# Editing an antibody against a bacterial acylphosphatase

Target, a bacterial acylphosphatase: MNAPASVRATVYGRVQGVFFRAFVEERAQQLGLRGYVRNLPSGNVEVVAEGERERVEKLVEYLKMGPPAARVSRVETTWSEYTGNYSRFRVRY

Starting antibody Fv, numbered sequentially along each chain: VH: EVQLVQSGAEVKKPGESLKISCKGSGYTFTKYGIGWVRQMPGKGLEWMGIIFPQFSFTRYSPSFQGQVTISADKSISTAYLQWSSLKASDTAMYYCARLSLDESVATAYDYWGQGTLVTVSS VL: QSVLTQPPSVSGAPGQRVTISCTGSSSFNLARNDVHWYQQLPGTAPKLLIYGDNKRPSGVPDRFSGSKSGTSASLAITGLQSEDEADYYCQSYDNSLEIIVFGGGTKLTVL

Every structure and every effect on binding described here is a computed prediction, not a measurement.

## The heavy-chain CDR2 loop and its neighbours

Heavy-chain Phe52 rests against target Phe19 and Pro68, and heavy-chain Phe55 against target Phe23, Tyr62, Met65 and Pro68. What happens with F52V and F55G together?

Result: Predicted affinity is much lower. Val52 reaches only Pro68, and Gly55 retains just a backbone hydrogen bond to target Arg27. Removing both rings probably leaves a hydrophobic surface poorly covered. The starting design remains the parent sequence, which changes only when a design improves on it.

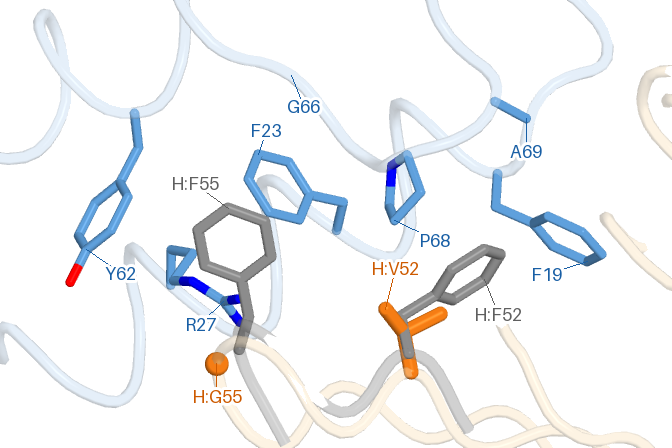
Heavy-chain F52V and F55G near target Phe19, Phe23 and Pro68, with old side chains gray, new ones orange and target residues blue. Here and below, any dashes link polar atoms that lie close in one sampled model; the text follows the consensus of the predictions, so the two can differ.

Heavy-chain Ala106 grazes target Arg14 and Ala69, while light-chain Leu30 has no steady contact. How do A106S and L30I fare?

Result: Predicted binding is about the same. Ser106 also brushes target Val18, and Ile30 stays out of contact, so these mild edits seem too peripheral to matter.

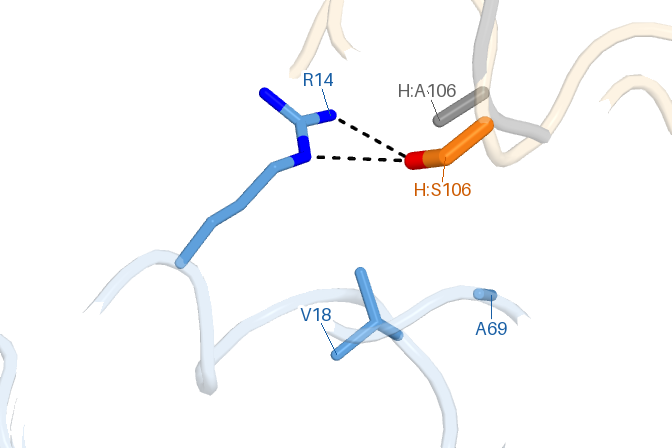
Heavy-chain A106S beside target Arg14, Val18 and Ala69.

Heavy-chain Arg59 lies against target Phe19 and Ala22, heavy-chain Leu99 skims target Phe19 and Ala69, and light-chain Ser96 grazes target Tyr93. What follows from R59M, L99W and S96M?

Result: The design is predicted to bind more weakly. Met59 keeps the old contacts, while Trp99 and Met96 engage their neighbours more fully. Heavy-chain Glu103 loses its backbone hydrogen bond to target Arg14, but the contacts otherwise do little to explain the loss.

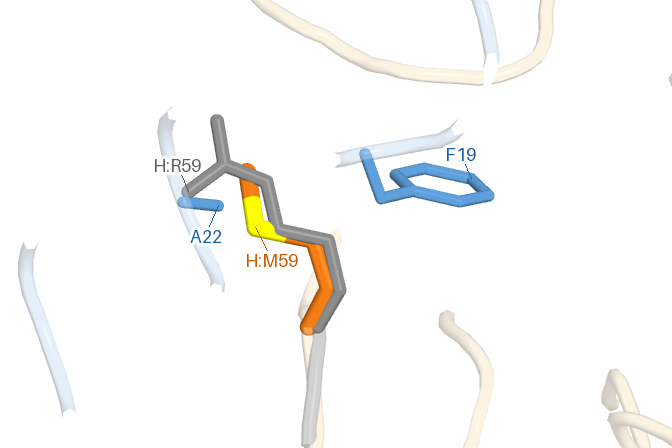
Heavy-chain R59M beside target Phe19 and Ala22.

Heavy-chain Phe55 covers the patch around target Phe23, and light-chain Ile100 meets target Phe19. Light-chain Glu98 forms a salt bridge with target Arg21 and hydrogen-bonds to the backbone of Arg21 and Ala22. What do F55Y, E98Y and I100V do?

Result: The calculation strongly disfavors them and cannot place the antibody reliably. Losing the acid beside Arg21 is a plausible cause, though no edit can be singled out.

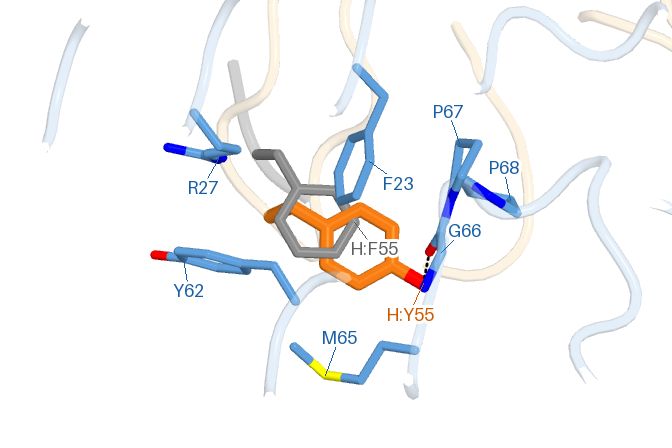
Heavy-chain F55Y with target Phe23, Tyr62, Met65 and Pro68.

Heavy-chain Arg59 and Leu99 border target Phe19, and light-chain Glu98 pairs with target Arg21. What if they receive R59T, L99K and E98W?

Result: There is a large predicted loss, again without a dependable binding geometry. Tryptophan cannot replace a salt bridge, and lysine may bring charge into a nonpolar spot; either could contribute.

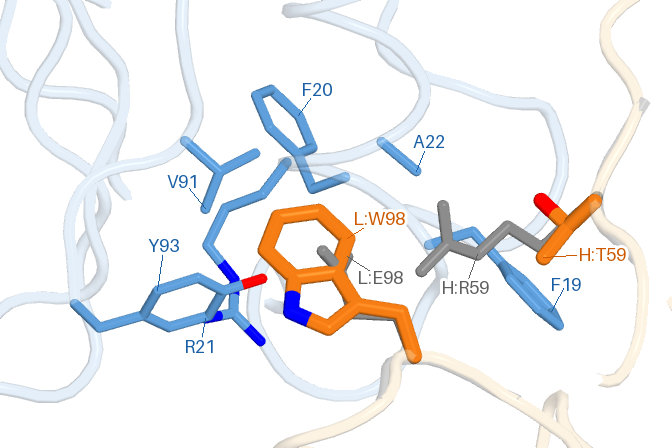
Light-chain E98W and heavy-chain R59T, laid onto the parent sequence's pose, near target Phe19, Arg21 and Ala22.

Heavy-chain Phe57 spans target Phe19, Ala22, Phe23 and Glu26, next to the patch under heavy-chain Phe55. Light-chain Arg32 hydrogen-bonds to target Gln16. How does a design with F55Y, F57M and R32N compare?

Result: Predicted affinity is lower. Tyr55 gains a hydrogen bond to the target Gly66 backbone but stops packing against target Tyr62, Met65 and Pro68. Met57 loses Phe19, and Asn32 loses Gln16. The new bond apparently does not cover these losses.

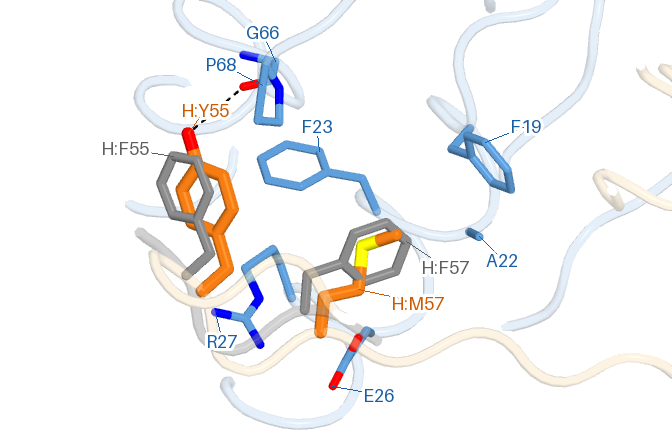
Heavy-chain F55Y and F57M near target Phe19, Phe23, Glu26 and Gly66.

Heavy-chain Thr58 just reaches target Glu26, and heavy-chain Arg59 contacts target Phe19 and Ala22. What is the effect of T58R with R59V?

Result: Predicted affinity hardly moves, and the parent sequence stays. Arg58 still only grazes Glu26, while Val59 keeps Phe19 and releases Ala22. This suggests that position 59 does not strictly need arginine.

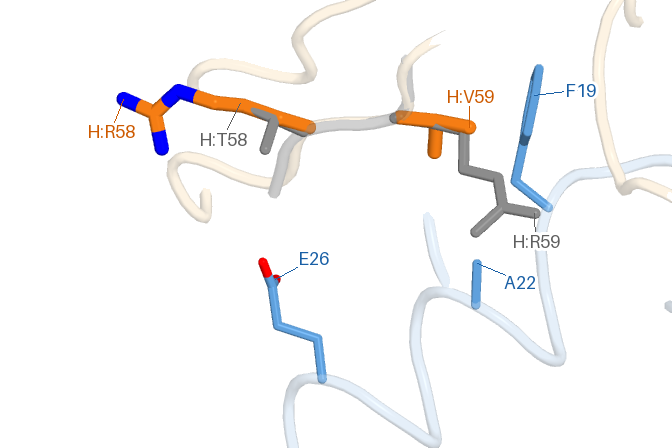
Heavy-chain T58R and R59V near target Phe19, Ala22 and Glu26.

## Along the target helix from Arg21 to Arg27

Heavy-chain Glu103 lies against target Arg71 and makes a backbone hydrogen bond to target Arg14. Light-chain Glu98 holds target Arg21 and Ala22. What comes of E103G and E98D?

Result: This design is predicted to bind more tightly and becomes the parent sequence. Gly103 keeps the Arg14 bond but leaves Arg71. Asp98 keeps the Arg21 salt bridge while giving up the bonds to the target backbone. A shorter acid or a more flexible loop may fit better, but the contacts alone do not explain the gain.

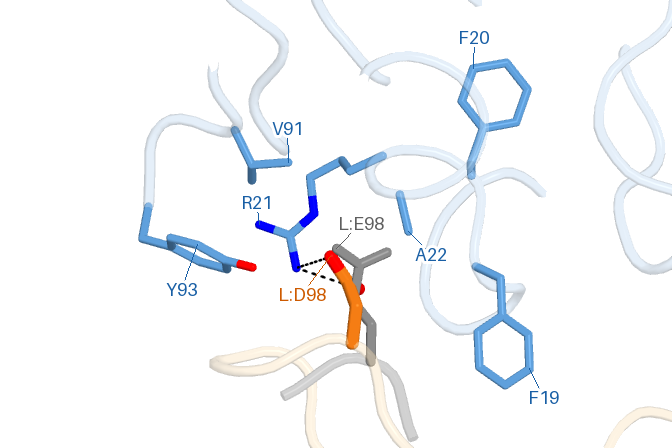
Light-chain E98D near target Phe19, Arg21 and Ala22.

Light-chain Asn33 brushes target Gly17, and light-chain Asp98 now pairs with target Arg21. How do N33S and D98V fare?

Result: The pair is expected to hurt. Ser33 has no stable contact, and Val98 sits against target Phe19, Arg21 and Ala22 without a salt bridge. Heavy-chain Arg59 gains one with target Glu25, but the added contacts seem not to replace the charge pairing at Arg21.

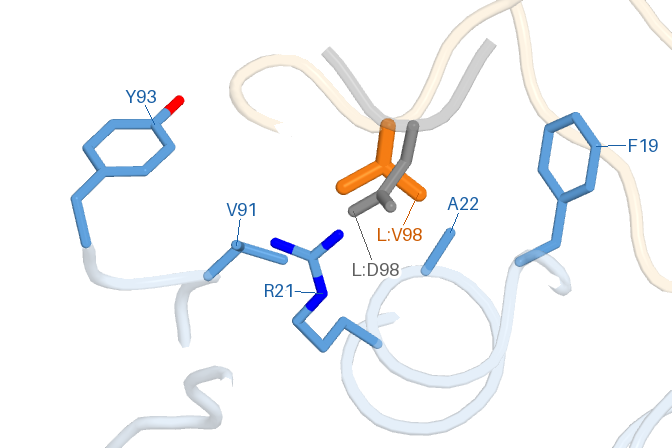
Light-chain D98V near target Phe19, Arg21 and Ala22.

In this parent sequence, heavy-chain Phe55 covers target Phe23, Met65 and Pro68, and heavy-chain Ser56 skims target Glu26. What happens with F55N and S56K?

Result: The calculation finds little difference, and the edits are not kept. Asn55 only brushes target Phe23, Arg27 and Pro68, and Lys56 has no lasting contact. The ring at 55 appears dispensable here, hinting that F52V mattered in the first design.

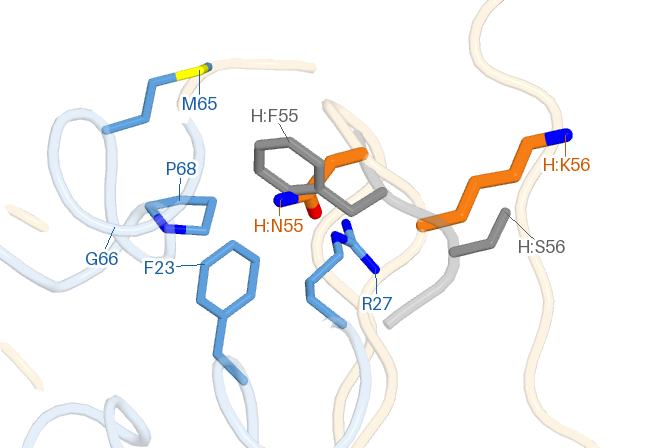
Heavy-chain F55N and S56K near target Phe23, Arg27 and Pro68.

Heavy-chain Phe57 contacts target Phe19, Ala22, Phe23 and Glu26. That same Phe19 meets light-chain Ile100 and, faintly, heavy-chain Leu99. What do F57Y, L99I and I100M bring?

Result: Binding is predicted to be far weaker. Ile99 and Met100 keep their predecessors' contacts, but Tyr57 loses both Phe19 and Phe23. Its hydroxyl may be hard to accommodate near these rings, although the edit is not tested alone.

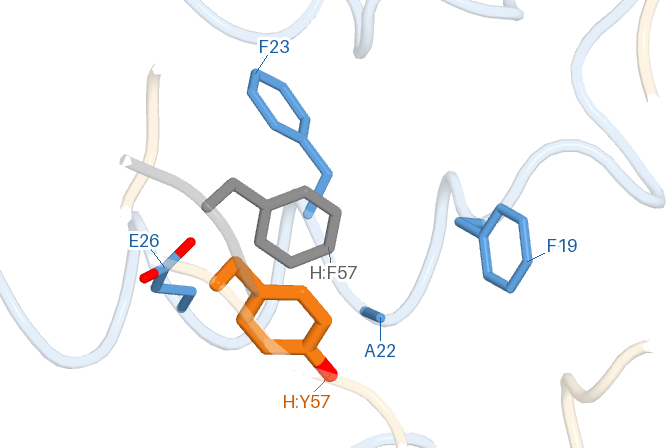
Heavy-chain F57Y with target Phe19, Ala22, Phe23 and Glu26.

## Around the target loop from Arg14 to Phe19

Heavy-chain Thr107 grazes target Gly17, and light-chain Asn95 makes a backbone hydrogen bond to target Arg21. What follows from T107V and N95D?

Result: Predicted affinity is higher, and both edits enter the parent sequence. Val107 now packs against target Phe19, while Asp95 keeps the backbone bond. A methyl in place of a hydroxyl plausibly suits the aromatic ring, and extra negative charge may complement Arg21.

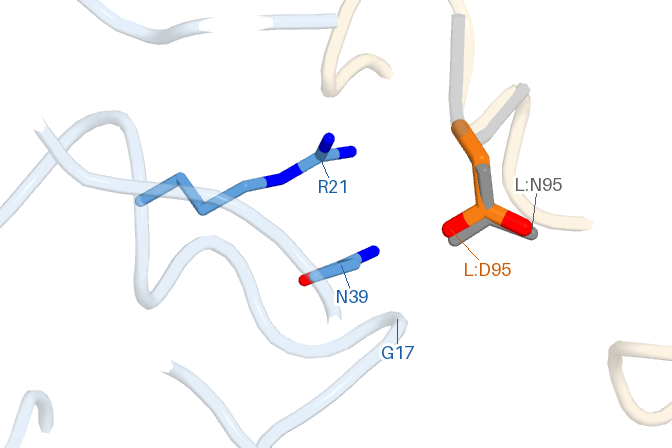
Light-chain N95D near target Gly17, Arg21 and Asn39.

Heavy-chain Phe57 bridges target Phe19 and the adjoining helix, light-chain Asp95 bonds to target Arg21, and light-chain Leu97 skims target Tyr93. How do F57H, D95E and L97I compare with the parent sequence?

Result: They bring a large predicted loss. Glu95 adds contact with target Gly17, and Ile97 changes little. His57 loses target Phe19 and Ala22, and heavy-chain Phe55 slips off target Pro68. The smaller, more polar histidine probably serves this surface poorly.

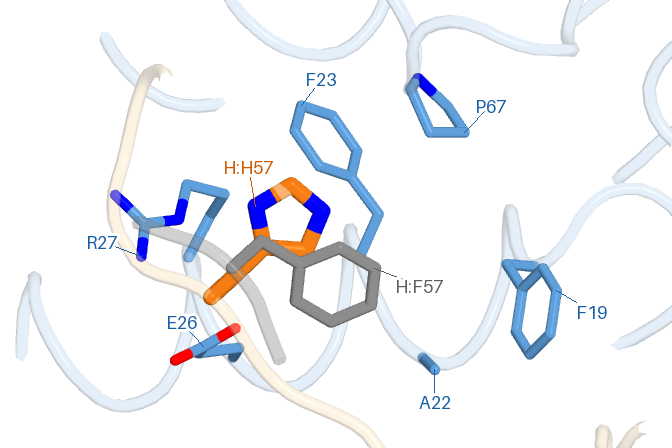
Heavy-chain F57H with target Phe19, Ala22, Phe23 and Glu26.

Light-chain Tyr93 rests on target Gly17 and Phe19 and hydrogen-bonds to the Phe19 backbone. Heavy-chain Lys31 brushes target Pro68, and heavy-chain Asp102 brushes target Arg14 and Arg71. What is the effect of Y93Q, K31E and D102N?

Result: This combination is strongly disfavored by the calculation. Glu31 and Asn102 remain marginal, and Gln93 merely grazes Gly17. Heavy-chain Phe57 also loses Phe19, and heavy-chain Leu101 its bond to Arg71. The missing tyrosine, which supplies both packing and a hydrogen bond, is a likely contributor, though the charge changes could matter too.

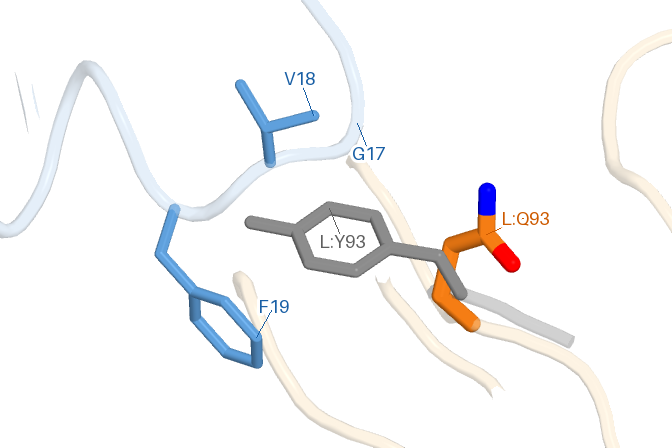
Light-chain Y93Q beside target Gly17, Val18 and Phe19.

Heavy-chain Phe57 lies against target Phe19 and Phe23. Light-chain Asp95 and Asp98 engage target Arg21, with Asp98 also hydrogen-bonding to target Tyr93. What happens with F57P, D95G and D98T?

Result: Predicted affinity is far lower, and the complex is too uncertain to read contacts from. Removing an aromatic ring and both acids may undermine the hold of both chains at once.

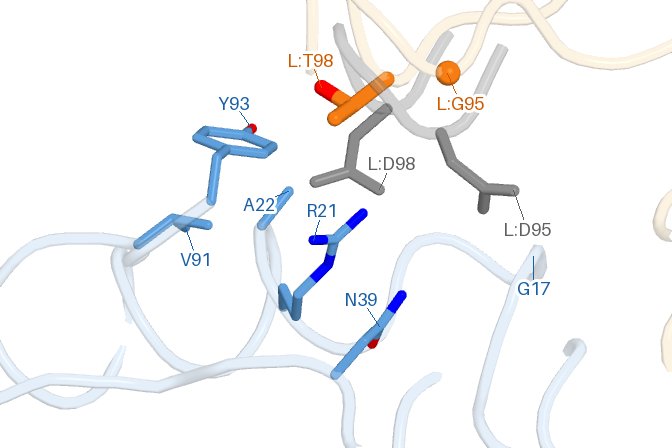
Light-chain D98T and D95G, laid onto the parent sequence's pose, near target Gly17, Arg21 and Tyr93.

Light-chain Arg32 hydrogen-bonds to target Gln16, and light-chain Asn33 lightly touches target Gly17. How do R32G and N33S fare?

Result: They are expected to hurt binding. Neither new residue stays in contact, although light-chain Asp95 gains a salt bridge with target Arg21. Glycine, like the earlier asparagine, presumably lacks arginine's reach to Gln16.

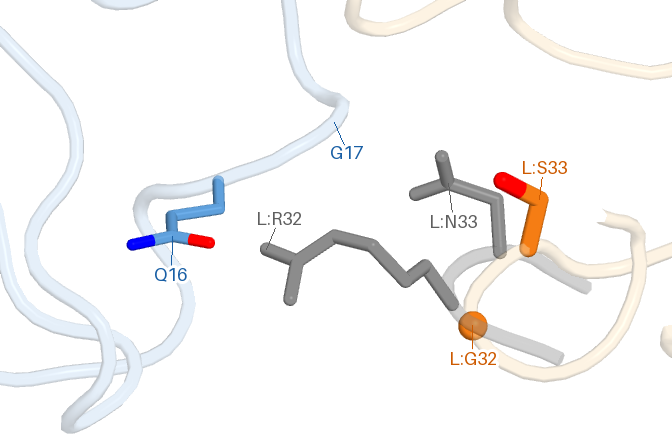
Light-chain R32G and N33S near target Gln16 and Gly17.

Heavy-chain Leu101 rests on target Pro68 and makes a backbone hydrogen bond to target Arg71. Heavy-chain Ser104 grazes target Arg14, and light-chain Leu97 grazes target Tyr93. What comes of L101G, S104D and L97S?

Result: There is a predicted gain, and all three edits carry forward. Gly101 gives up Pro68, but its backbone now bonds to Arg14 as well as Arg71, and heavy-chain Leu99 settles against target Phe19. Asp104 and Ser97 remain light contacts. Glycine may let the loop approach the arginines, with Asp104 adding complementary charge.

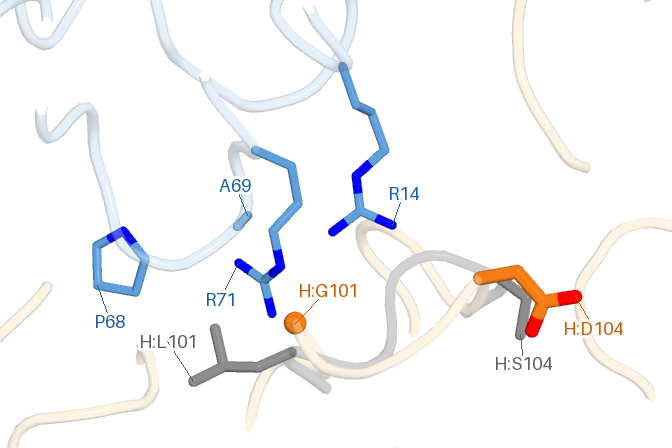
Heavy-chain L101G and S104D near target Arg14, Pro68 and Arg71.

Heavy-chain Phe52 contacts target Phe19 and Pro68, heavy-chain Val107 also meets Phe19, and light-chain Asp98 pairs with target Arg21. What do F52Y, V107T and D98E do?

Result: The design is predicted to bind much more weakly and is not kept. Tyr52 shifts to target Pro67 and Pro68, and heavy-chain positions 52, 99 and 107 all stop packing against Phe19. Glu98 keeps the salt bridge and regains its bonds to the target backbone, so the looser enclosure of Phe19 seems the likelier cause.

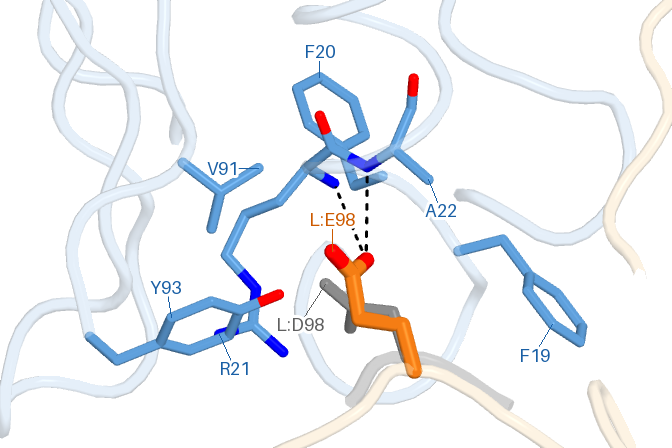
Light-chain D98E near target Phe19, Arg21 and Ala22.

## The whole interface

The best design carries heavy-chain L101G, E103G, S104D and T107V with light-chain N95D, L97S and E98D. Its predicted affinity is much higher than that of the starting design, and its interface is modelled with confidence.

Final sequence: VH: EVQLVQSGAEVKKPGESLKISCKGSGYTFTKYGIGWVRQMPGKGLEWMGIIFPQFSFTRYSPSFQGQVTISADKSISTAYLQWSSLKASDTAMYYCARLSGDGDVAVAYDYWGQGTLVTVSS VL: QSVLTQPPSVSGAPGQRVTISCTGSSSFNLARNDVHWYQQLPGTAPKLLIYGDNKRPSGVPDRFSGSKSGTSASLAITGLQSEDEADYYCQSYDDSSDIIVFGGGTKLTVL

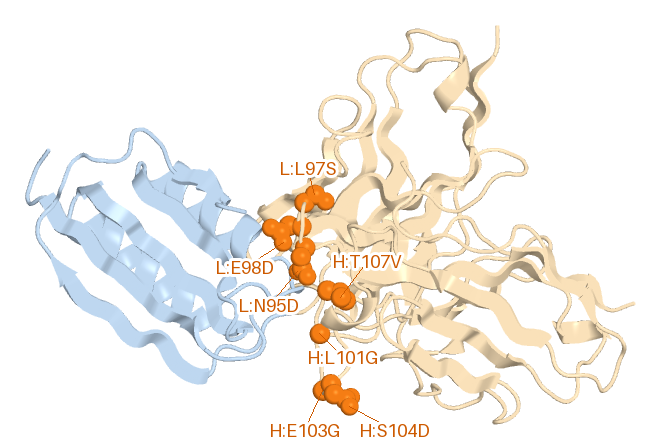
The final complex, with the target pale blue, the binder pale orange and side chains that differ from the start as orange spheres.

Because the edits come in groups, preferences at single positions are inferences. Above all, the predictions favor a nonpolar enclosure for target Phe19, formed by heavy-chain Trp47, Ile50, Phe52, Phe57, Leu99 and Val107 with light-chain Tyr93 and Ile100. Around it, they favor short acids at light-chain 95 and 98 facing target Arg21, and a long hydrogen-bonding side chain at light-chain 32 for target Gln16. Near target Arg14 and Arg71, they favor backbone bonding through glycines at heavy-chain 101 and 103, with aspartate at 104. Heavy-chain 55, 59 and 106 tolerate some change.

The calculations disfavor every design that replaces heavy-chain Phe52 or Phe57, even with tyrosine, as well as those that remove the acid at light-chain 98 or replace heavy-chain Leu99 or light-chain Arg32, Tyr93 or Ile100. They favor keeping Phe19 enclosed and Arg21 paired over simply adding contacts.